# Designing a minibinder against a UPF0175 family protein

A tryptophan, set in a helix beside an aromatic loop, was the most distinctive residue of the site studied here. The target was a UPF0175 family protein from Chloroflexota, possibly a single domain of it, and the binder was a 94-residue minibinder. Nothing was measured: all structures and outcomes came from computational prediction.

Target sequence: MSQIPVLLEEDVTALLGDSPEQIERSALEMIVLELYRRHAISGGRAAELLDLDLLTLIRWSGSLGIPYFDMTPEQWEQELRTIEKL

Starting binder: SEEKIAAETLADMIDALEKFEKFVEELQEQGYDTDPDKIAKYAEITFSPFIDYFKKNPDDAPPAIEEVRKRAEKYKGKNKVVAKALEKVLELLQ

Modelled complex:
């Protein structure tokens, strides 16, 4: 599976954590949660990427102000294509 | 504790139900496609983590079943699309 490295300046990474492991986890959390907020990935996929069970993701993201159900009418038309494939 | 987890899961489900109901009404008001079968399928997908929880924890299920049943009945004479979707969720909870 191919991976693409992302290079960040030290002044940015200093804001993410105190160790390489903390920086990586913080960056992953920020990216995955924002993709989830935008409906670019499902809650199930977000949970998988973060190594969390889905209900834990729902509770945690809810505490951060990310509602589990947050869709606009415009986004509904895109979702219909996904539903038709099921 | 298990009691706290069950209460939080029910609360999250109720919040999602309220948002779902308002969302369907908004779609209808704006003239978007609200085919009842598609909306019901979306409800099945949306509520599956709650349904899975209560099927794995059946002693906690009765309040969730009753809440969904009450809401389905409320909408039966008011919004057939919402009612059909909630009936699907109720079917899957049982």
């Amino acid at each position: 599976m191919s991976q693409i490295p992302v290079l960040l300046e030290e002044d940015v990474t200093a804001l993410l954590g105190d160790s390489p492991e903390q920086i990586e986890r913080s960056a992953l959390e920020m990216i995955v949660l924002e993709l989830y907020r935008r409906h670019a990935i499902s809650g199930g996929r977000a949970a998988e990427l973060l190594d969390l069970d889905l209900l834990t993701l729902i509770r945690w993201s809810g505490s951060l102000g990310i509602p589990y159900f947050d869709m606009t009418p415009e986004q509904w038309e895109q979702e219909l294509r996904t539903i038709e494939k099921l | 504790s298990e009691e706290k987890i069950a209460a939080e899961t029910l609360a999250d489900m109720i919040d999602a139900l309220e948002k779902f109901e308002k969302f369907v009404e908004e779609l209808q008001e704006q003239g978007y496609d609200t085919d009842p079968d598609k909306i019901a399928k979306y409800a099945e997908i949306t509520f599956s983590p709650f349904i899975d929880y209560f099927k794995k924890n059946p002693d906690d299920a009765p309040p969730a079943i009753e809440e969904v049943r009450k809401r389905a009945e409320k909408y039966k004479g008011k919004n057939k699309v919402v009612a059909k979707a909630l009936e699907k969720v109720l079917e899957l909870l049982q």

Binder helices 1 and 2 lay across the target's Trp76, the loop holding Tyr68, Phe69 and Met71, and a helical patch of Leu54, Leu55 and Ile58. In the text, residues numbered up to 53 belong to the binder and higher numbers to the target. Each trial edited the parent sequence, meaning the best design so far, which changed only when an edit was carried forward.

## Around Trp76 and the aromatic loop

Trial 1 was F23R+Y42H. Phe23 in helix 1 and Tyr42 in helix 2 both lay against Phe69, Met71 and Trp76. The pair was predicted to underperform the parent sequence. No reliable binding arrangement emerged, perhaps because polar side chains suited this hydrophobic surface poorly.

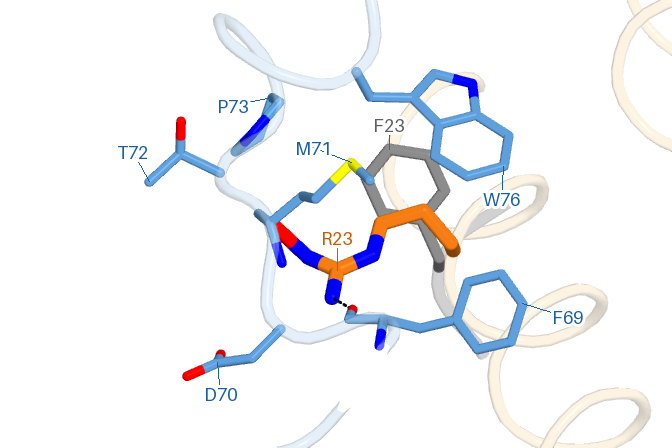
F23R near the target's Phe69, Met71 and Trp76, with the old side chain in gray, the new in orange and target residues in blue. Each close-up shows one of several predicted models, with close polar atoms joined by dashes; the discussion ignores those that don't recur across predictions.

Trial 2, F23H+Y32H, replaced Phe23 again, along with loop residue Tyr32, which touched Pro73 and Glu77. Predicted binding worsened. The binder again could not be placed with confidence, and the edit at 23 shared by both trials suggested a need for a nonpolar side chain there.

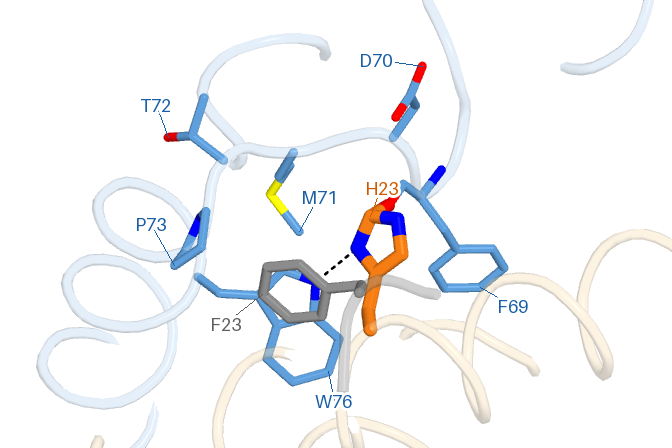
F23H beside the target's Phe69, Met71 and Trp76.

## Along the binder's second helix

Trial 3, Y42M+F50W, changed Tyr42 and also Phe50, which rested on Leu55 and Tyr68. The binder gained predicted affinity, and both edits were kept. Met42 preserved most of the tyrosine's contacts, Trp50 additionally reached Ile58, and Asp12 formed a salt bridge with Arg59. Broader hydrophobic coverage may have helped, though neither edit was tested alone.

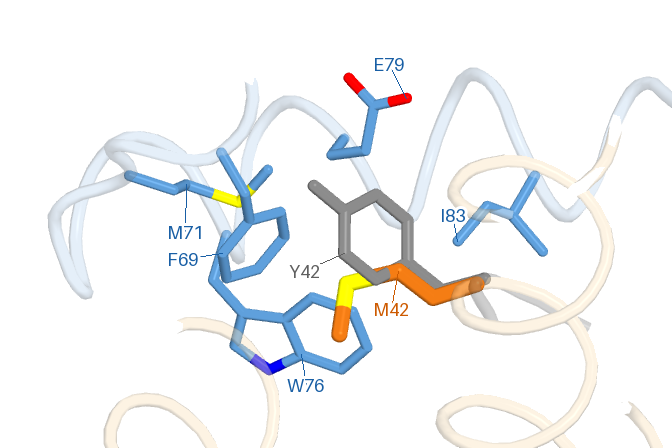
Y42M among the target's Phe69, Met71, Trp76 and Ile83.

Trial 4 was I39V+I45K, where Ile39 had touched Trp76 and Ile45 had touched Leu86. The pair outperformed the parent sequence in prediction and was carried forward. Val39 still met Trp76, while Lys45 formed a salt bridge with Glu79, a plausible but unisolated source of the gain.

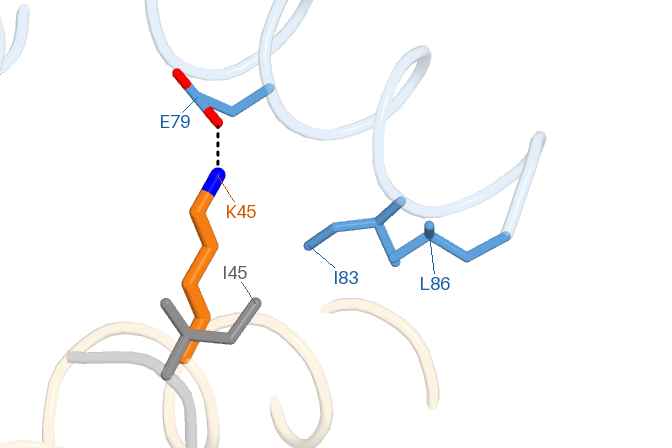
I45K with the target's Glu79, Ile83 and Leu86.

Trial 5, P49Q+W50F, altered Pro49, seated against Leu54, Leu55 and Ile58, and the adjacent Trp50. Modelled binding worsened sharply, with no dependable complex. Since phenylalanine had served at 50 in the starting design, the longer, polar glutamine was the likelier cause.

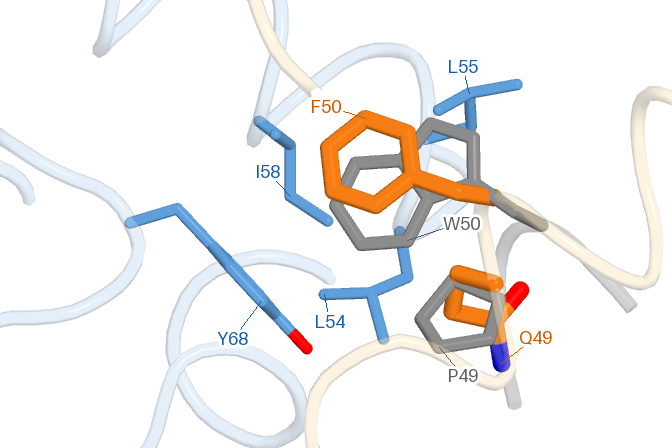
P49Q+W50F against the target's Leu54, Leu55, Ile58 and Tyr68.

## The rim and the flanks of Trp76

In trial 6, Y32L replaced the tyrosine lying against Pro73 and Glu77. Predicted affinity stayed level with the parent sequence. Leucine retained only Pro73, implying that the ring and its Glu77 contact were dispensable.

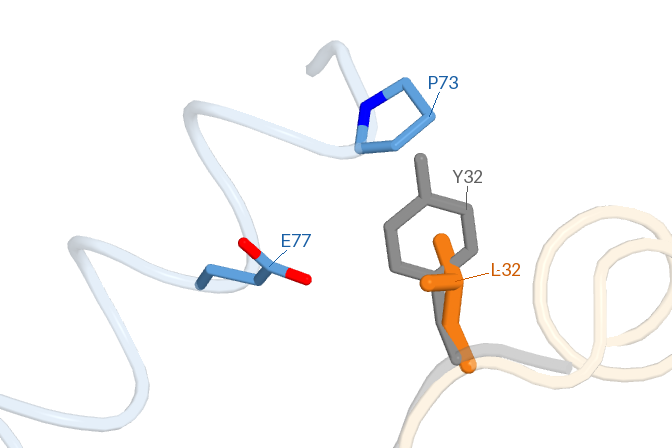
Y32L near the target's Pro73 and Glu77.

Trial 7, F20G+K45M, changed Phe20, which lay on Phe69 from helix 1, and Lys45, the partner of Glu79. The design was predicted to underperform its parent. Gly20 scarcely reached Phe69, and Met45 exchanged the salt bridge for contact with Ile83. Either loss could have mattered, as could glycine's tendency to destabilize helices.

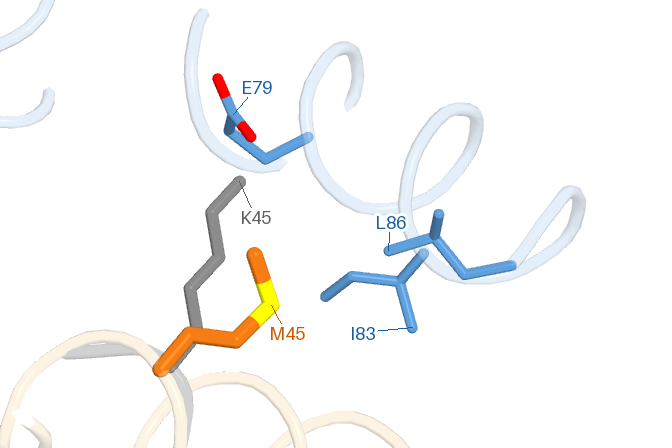
K45M beside the target's Glu79 and Ile83.

Trial 8, F20W+K38Y, replaced Phe20 and helix 2's Lys38, which touched Leu80 and paired with Glu84. Modelled binding was essentially unchanged. Trp20 still met Phe69 and Tyr38 still met Leu80, so the lost salt bridge seemed either minor or compensated.

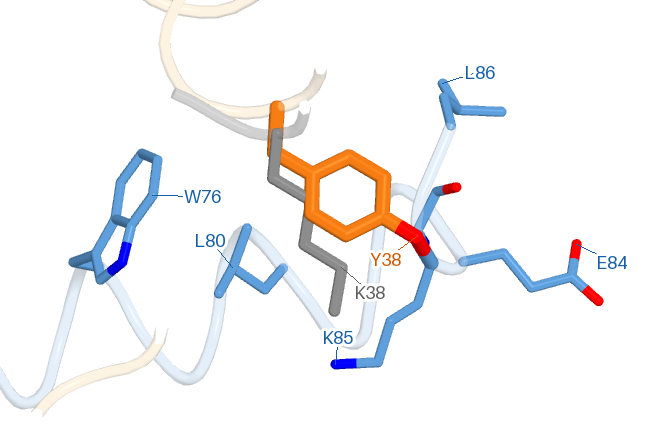
K38Y near the target's Leu80 and Glu84.

Trial 9 was L27T+M42N. Leu27 in helix 1 covered Pro73 and Trp76, while Met42 spanned Trp76, Glu79 and Ile83. The binder lost predicted affinity. Both replacements held only Trp76, suggesting that short polar side chains left its surroundings poorly covered.

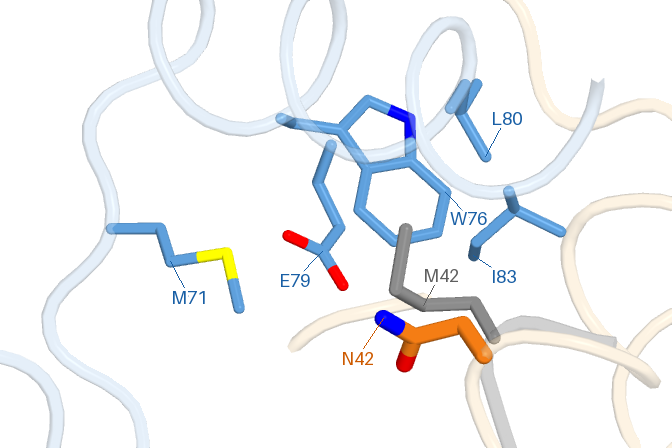
M42N with the target's Trp76, Glu79 and Ile83.

Trial 10, I5F+K38F, changed Ile5, which grazed Arg59 from helix 1, and Lys38, beside Leu80 and Glu84. The result matched the parent sequence in prediction. Phe5 remained marginal, and Phe38 touched both of the lysine's partners without a salt bridge, again suggesting a tolerant rim.

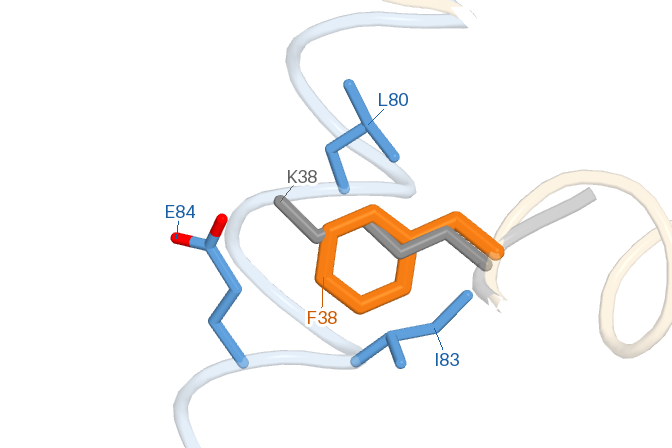
K38F beside the target's Leu80 and Glu84.

Trial 11, L27A+Y32F, edited Leu27, on Pro73 and Trp76, and Tyr32, on Pro73 and Glu77. Computed binding worsened. Phe32 preserved the tyrosine's contacts, whereas Ala27 lost Pro73 and hardly reached Trp76, making the shortened side chain at 27 the probable cause.

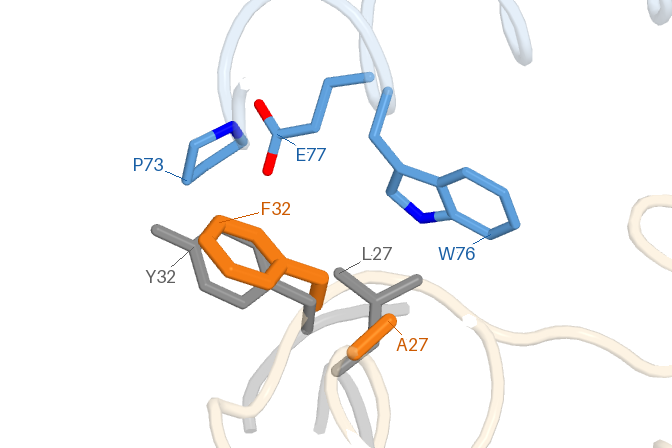
L27A+Y32F near the target's Pro73, Trp76 and Glu77.

Trial 12, K19E+F20L, changed helix 1 neighbors facing Phe69, which Lys19 only brushed and Phe20 lay against. Predicted affinity remained at parity. Both new residues contacted Phe69, suggesting that position 20 needed hydrophobic bulk more than a ring.

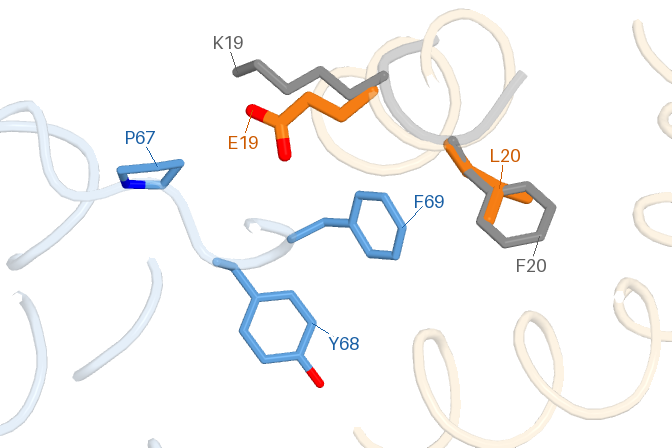
K19E+F20L along the target's Pro67, Tyr68 and Phe69.

## The Ile58 patch and the adjoining loop

Trial 13, Y32F+P49E, replaced Tyr32 at Pro73 and Glu77, and Pro49 at Leu54, Leu55 and Ile58. The pair was predicted to fall far below the parent sequence, and no credible complex formed. Phe32 had fitted in trial 11, so a charge forced into the hydrophobic patch was the likelier explanation.

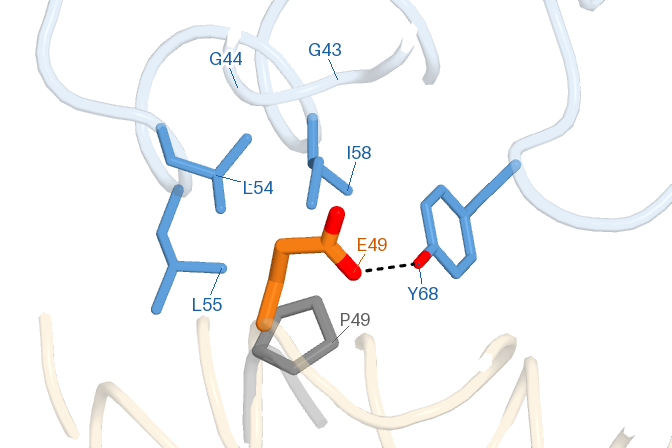
P49E facing the target's Leu54, Leu55, Ile58 and Tyr68.

Trial 14, D12Q+Y32N, changed helix 1's Asp12, paired with Arg59, together with Tyr32 beside Pro73 and Glu77. Predicted binding improved, and both edits were kept. Gln12 lay against Ile58, Asn32 made no persistent contact, and Phe20 reached Trp76. The salt bridge disappeared, as did a hydrogen bond from the Asp33 backbone to Trp76, so the contacts did not clearly explain the gain.

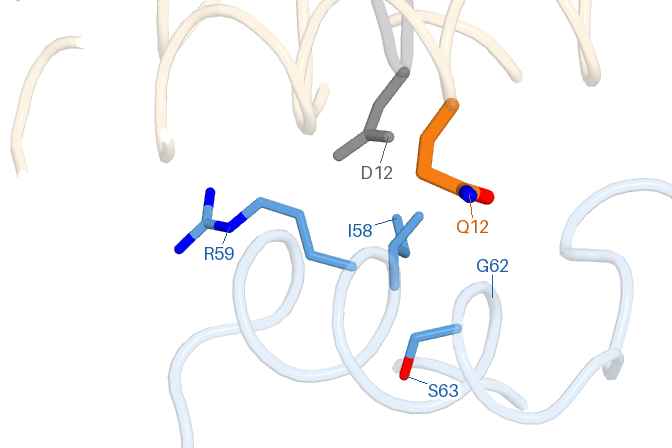
D12Q near the target's Ile58 and Arg59.

Trial 15, M42Y+W50F, restored the starting residues in place of Met42, beside Trp76 and Ile83, and Trp50, on Leu55, Ile58 and Tyr68. Predicted affinity matched the parent sequence, which was retained. Tyr42 reached Phe69 and Met71, and Phe50 kept all the tryptophan's partners. The advantage seen in trial 3 apparently depended on the surrounding sequence.

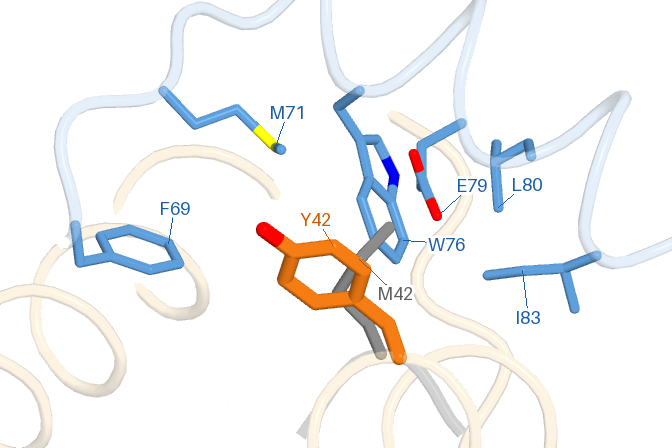
M42Y among the target's Phe69, Met71, Trp76 and Ile83.

In trial 16, P49A replaced the proline then touching Leu54 and Ile58. The design fell far short of its parent in prediction. Alanine kept only Leu54, and Gln12 also lost Ile58. With even a small nonpolar substitute faring badly, proline's ring shape or backbone constraint seemed important.

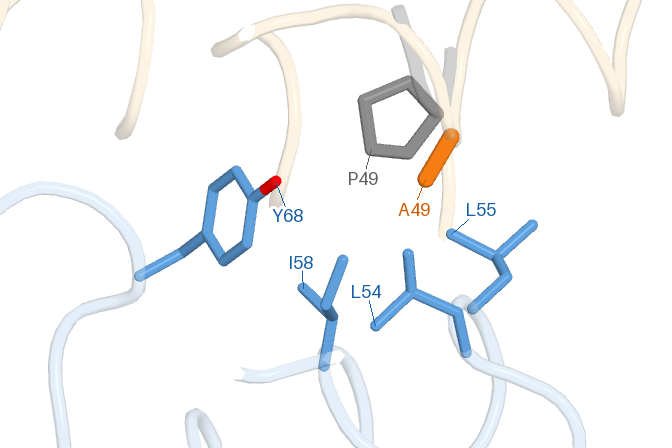
P49A against the target's Leu54 and Ile58.

Trial 17, A16F, enlarged a helix 1 alanine that just skimmed Tyr68 and Phe69. Modelled binding worsened greatly. Phe16 contacted both rings and new hydrogen bonds appeared elsewhere, but Glu8 lost Arg59, Gln12 lost Ile58 and Lys19 lost Pro67. The added bulk may have pushed helix 1 out of position.

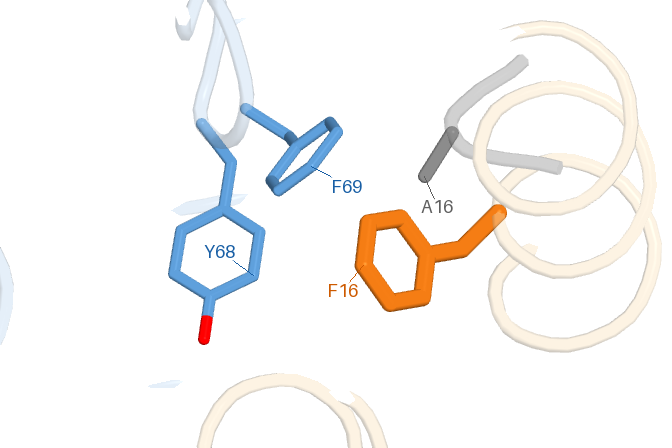
A16F beside the target's Tyr68 and Phe69.

Trial 18, Q12V, replaced the glutamine resting on Ile58. The binder gained predicted affinity, and the edit was carried forward. Val12 contacted both Ile58 and Arg59, probably because a compact nonpolar side chain suited the isoleucine and the arginine's aliphatic stem.

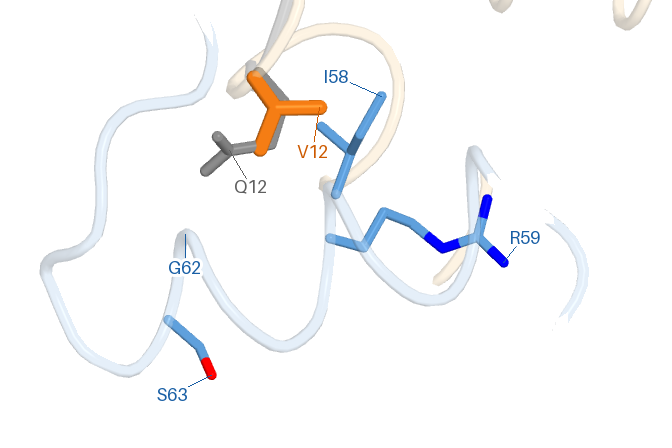
Q12V with the target's Ile58 and Arg59.

Trial 19 was F23L+T46E. Phe23 spanned Phe69, Met71, Thr72, Pro73 and Trp76, while Thr46 in helix 2 touched Phe69 and hydrogen-bonded through its backbone to Tyr68. The pair was predicted to underperform the parent sequence by a wide margin. Leu23 lost Thr72, and Glu46 kept the hydrogen bond but sat near Glu79. Poorer packing, charge repulsion or both could have been responsible.

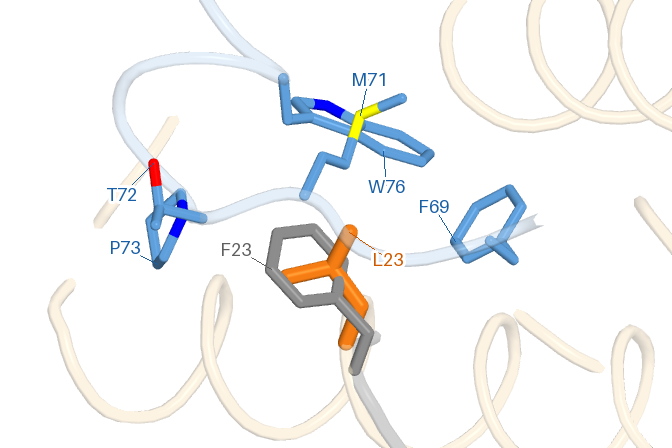
F23L near the target's Phe69, Met71, Thr72 and Trp76.

## What the target asks of a binder

The best design came from trial 18 and differed from the start by D12V+Y32N+I39V+Y42M+I45K+F50W. It was predicted to bind far better than the starting design, with a confidently modelled interface.

Final binder: SEEKIAAETLAVMIDALEKFEKFVEELQEQGNDTDPDKVAKMAEKTFSPWIDYFKKNPDDAPPAIEEVRKRAEKYKGKNKVVAKALEKVLELLQ

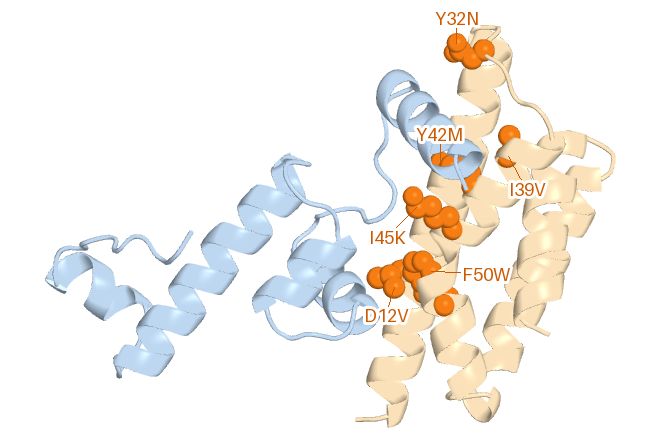
The final complex, with the target in pale blue, the binder in pale orange and side chains that differ from the start as orange spheres.

The predictions favored hydrophobic coverage of Trp76 and the aromatic loop, with phenylalanine at binder position 23, leucine at 27, methionine or tyrosine at 42 and a sizeable nonpolar residue at 20. At the Ile58 patch they favored proline at 49, an aromatic ring at 50 and valine at 12. Lys45 opposite Glu79 and Thr46 beside Tyr68 completed the preferred arrangement, although neither was tested alone. Positions 5, 19, 32 and 38 appeared tolerant.

The clearest things to avoid, according to the predictions, were replacing Pro49 and adding bulk at Ala16. Paired edits also argued against polar residues at 23, short ones at 20, 27 or 42, and a negative charge at 46 near Glu79.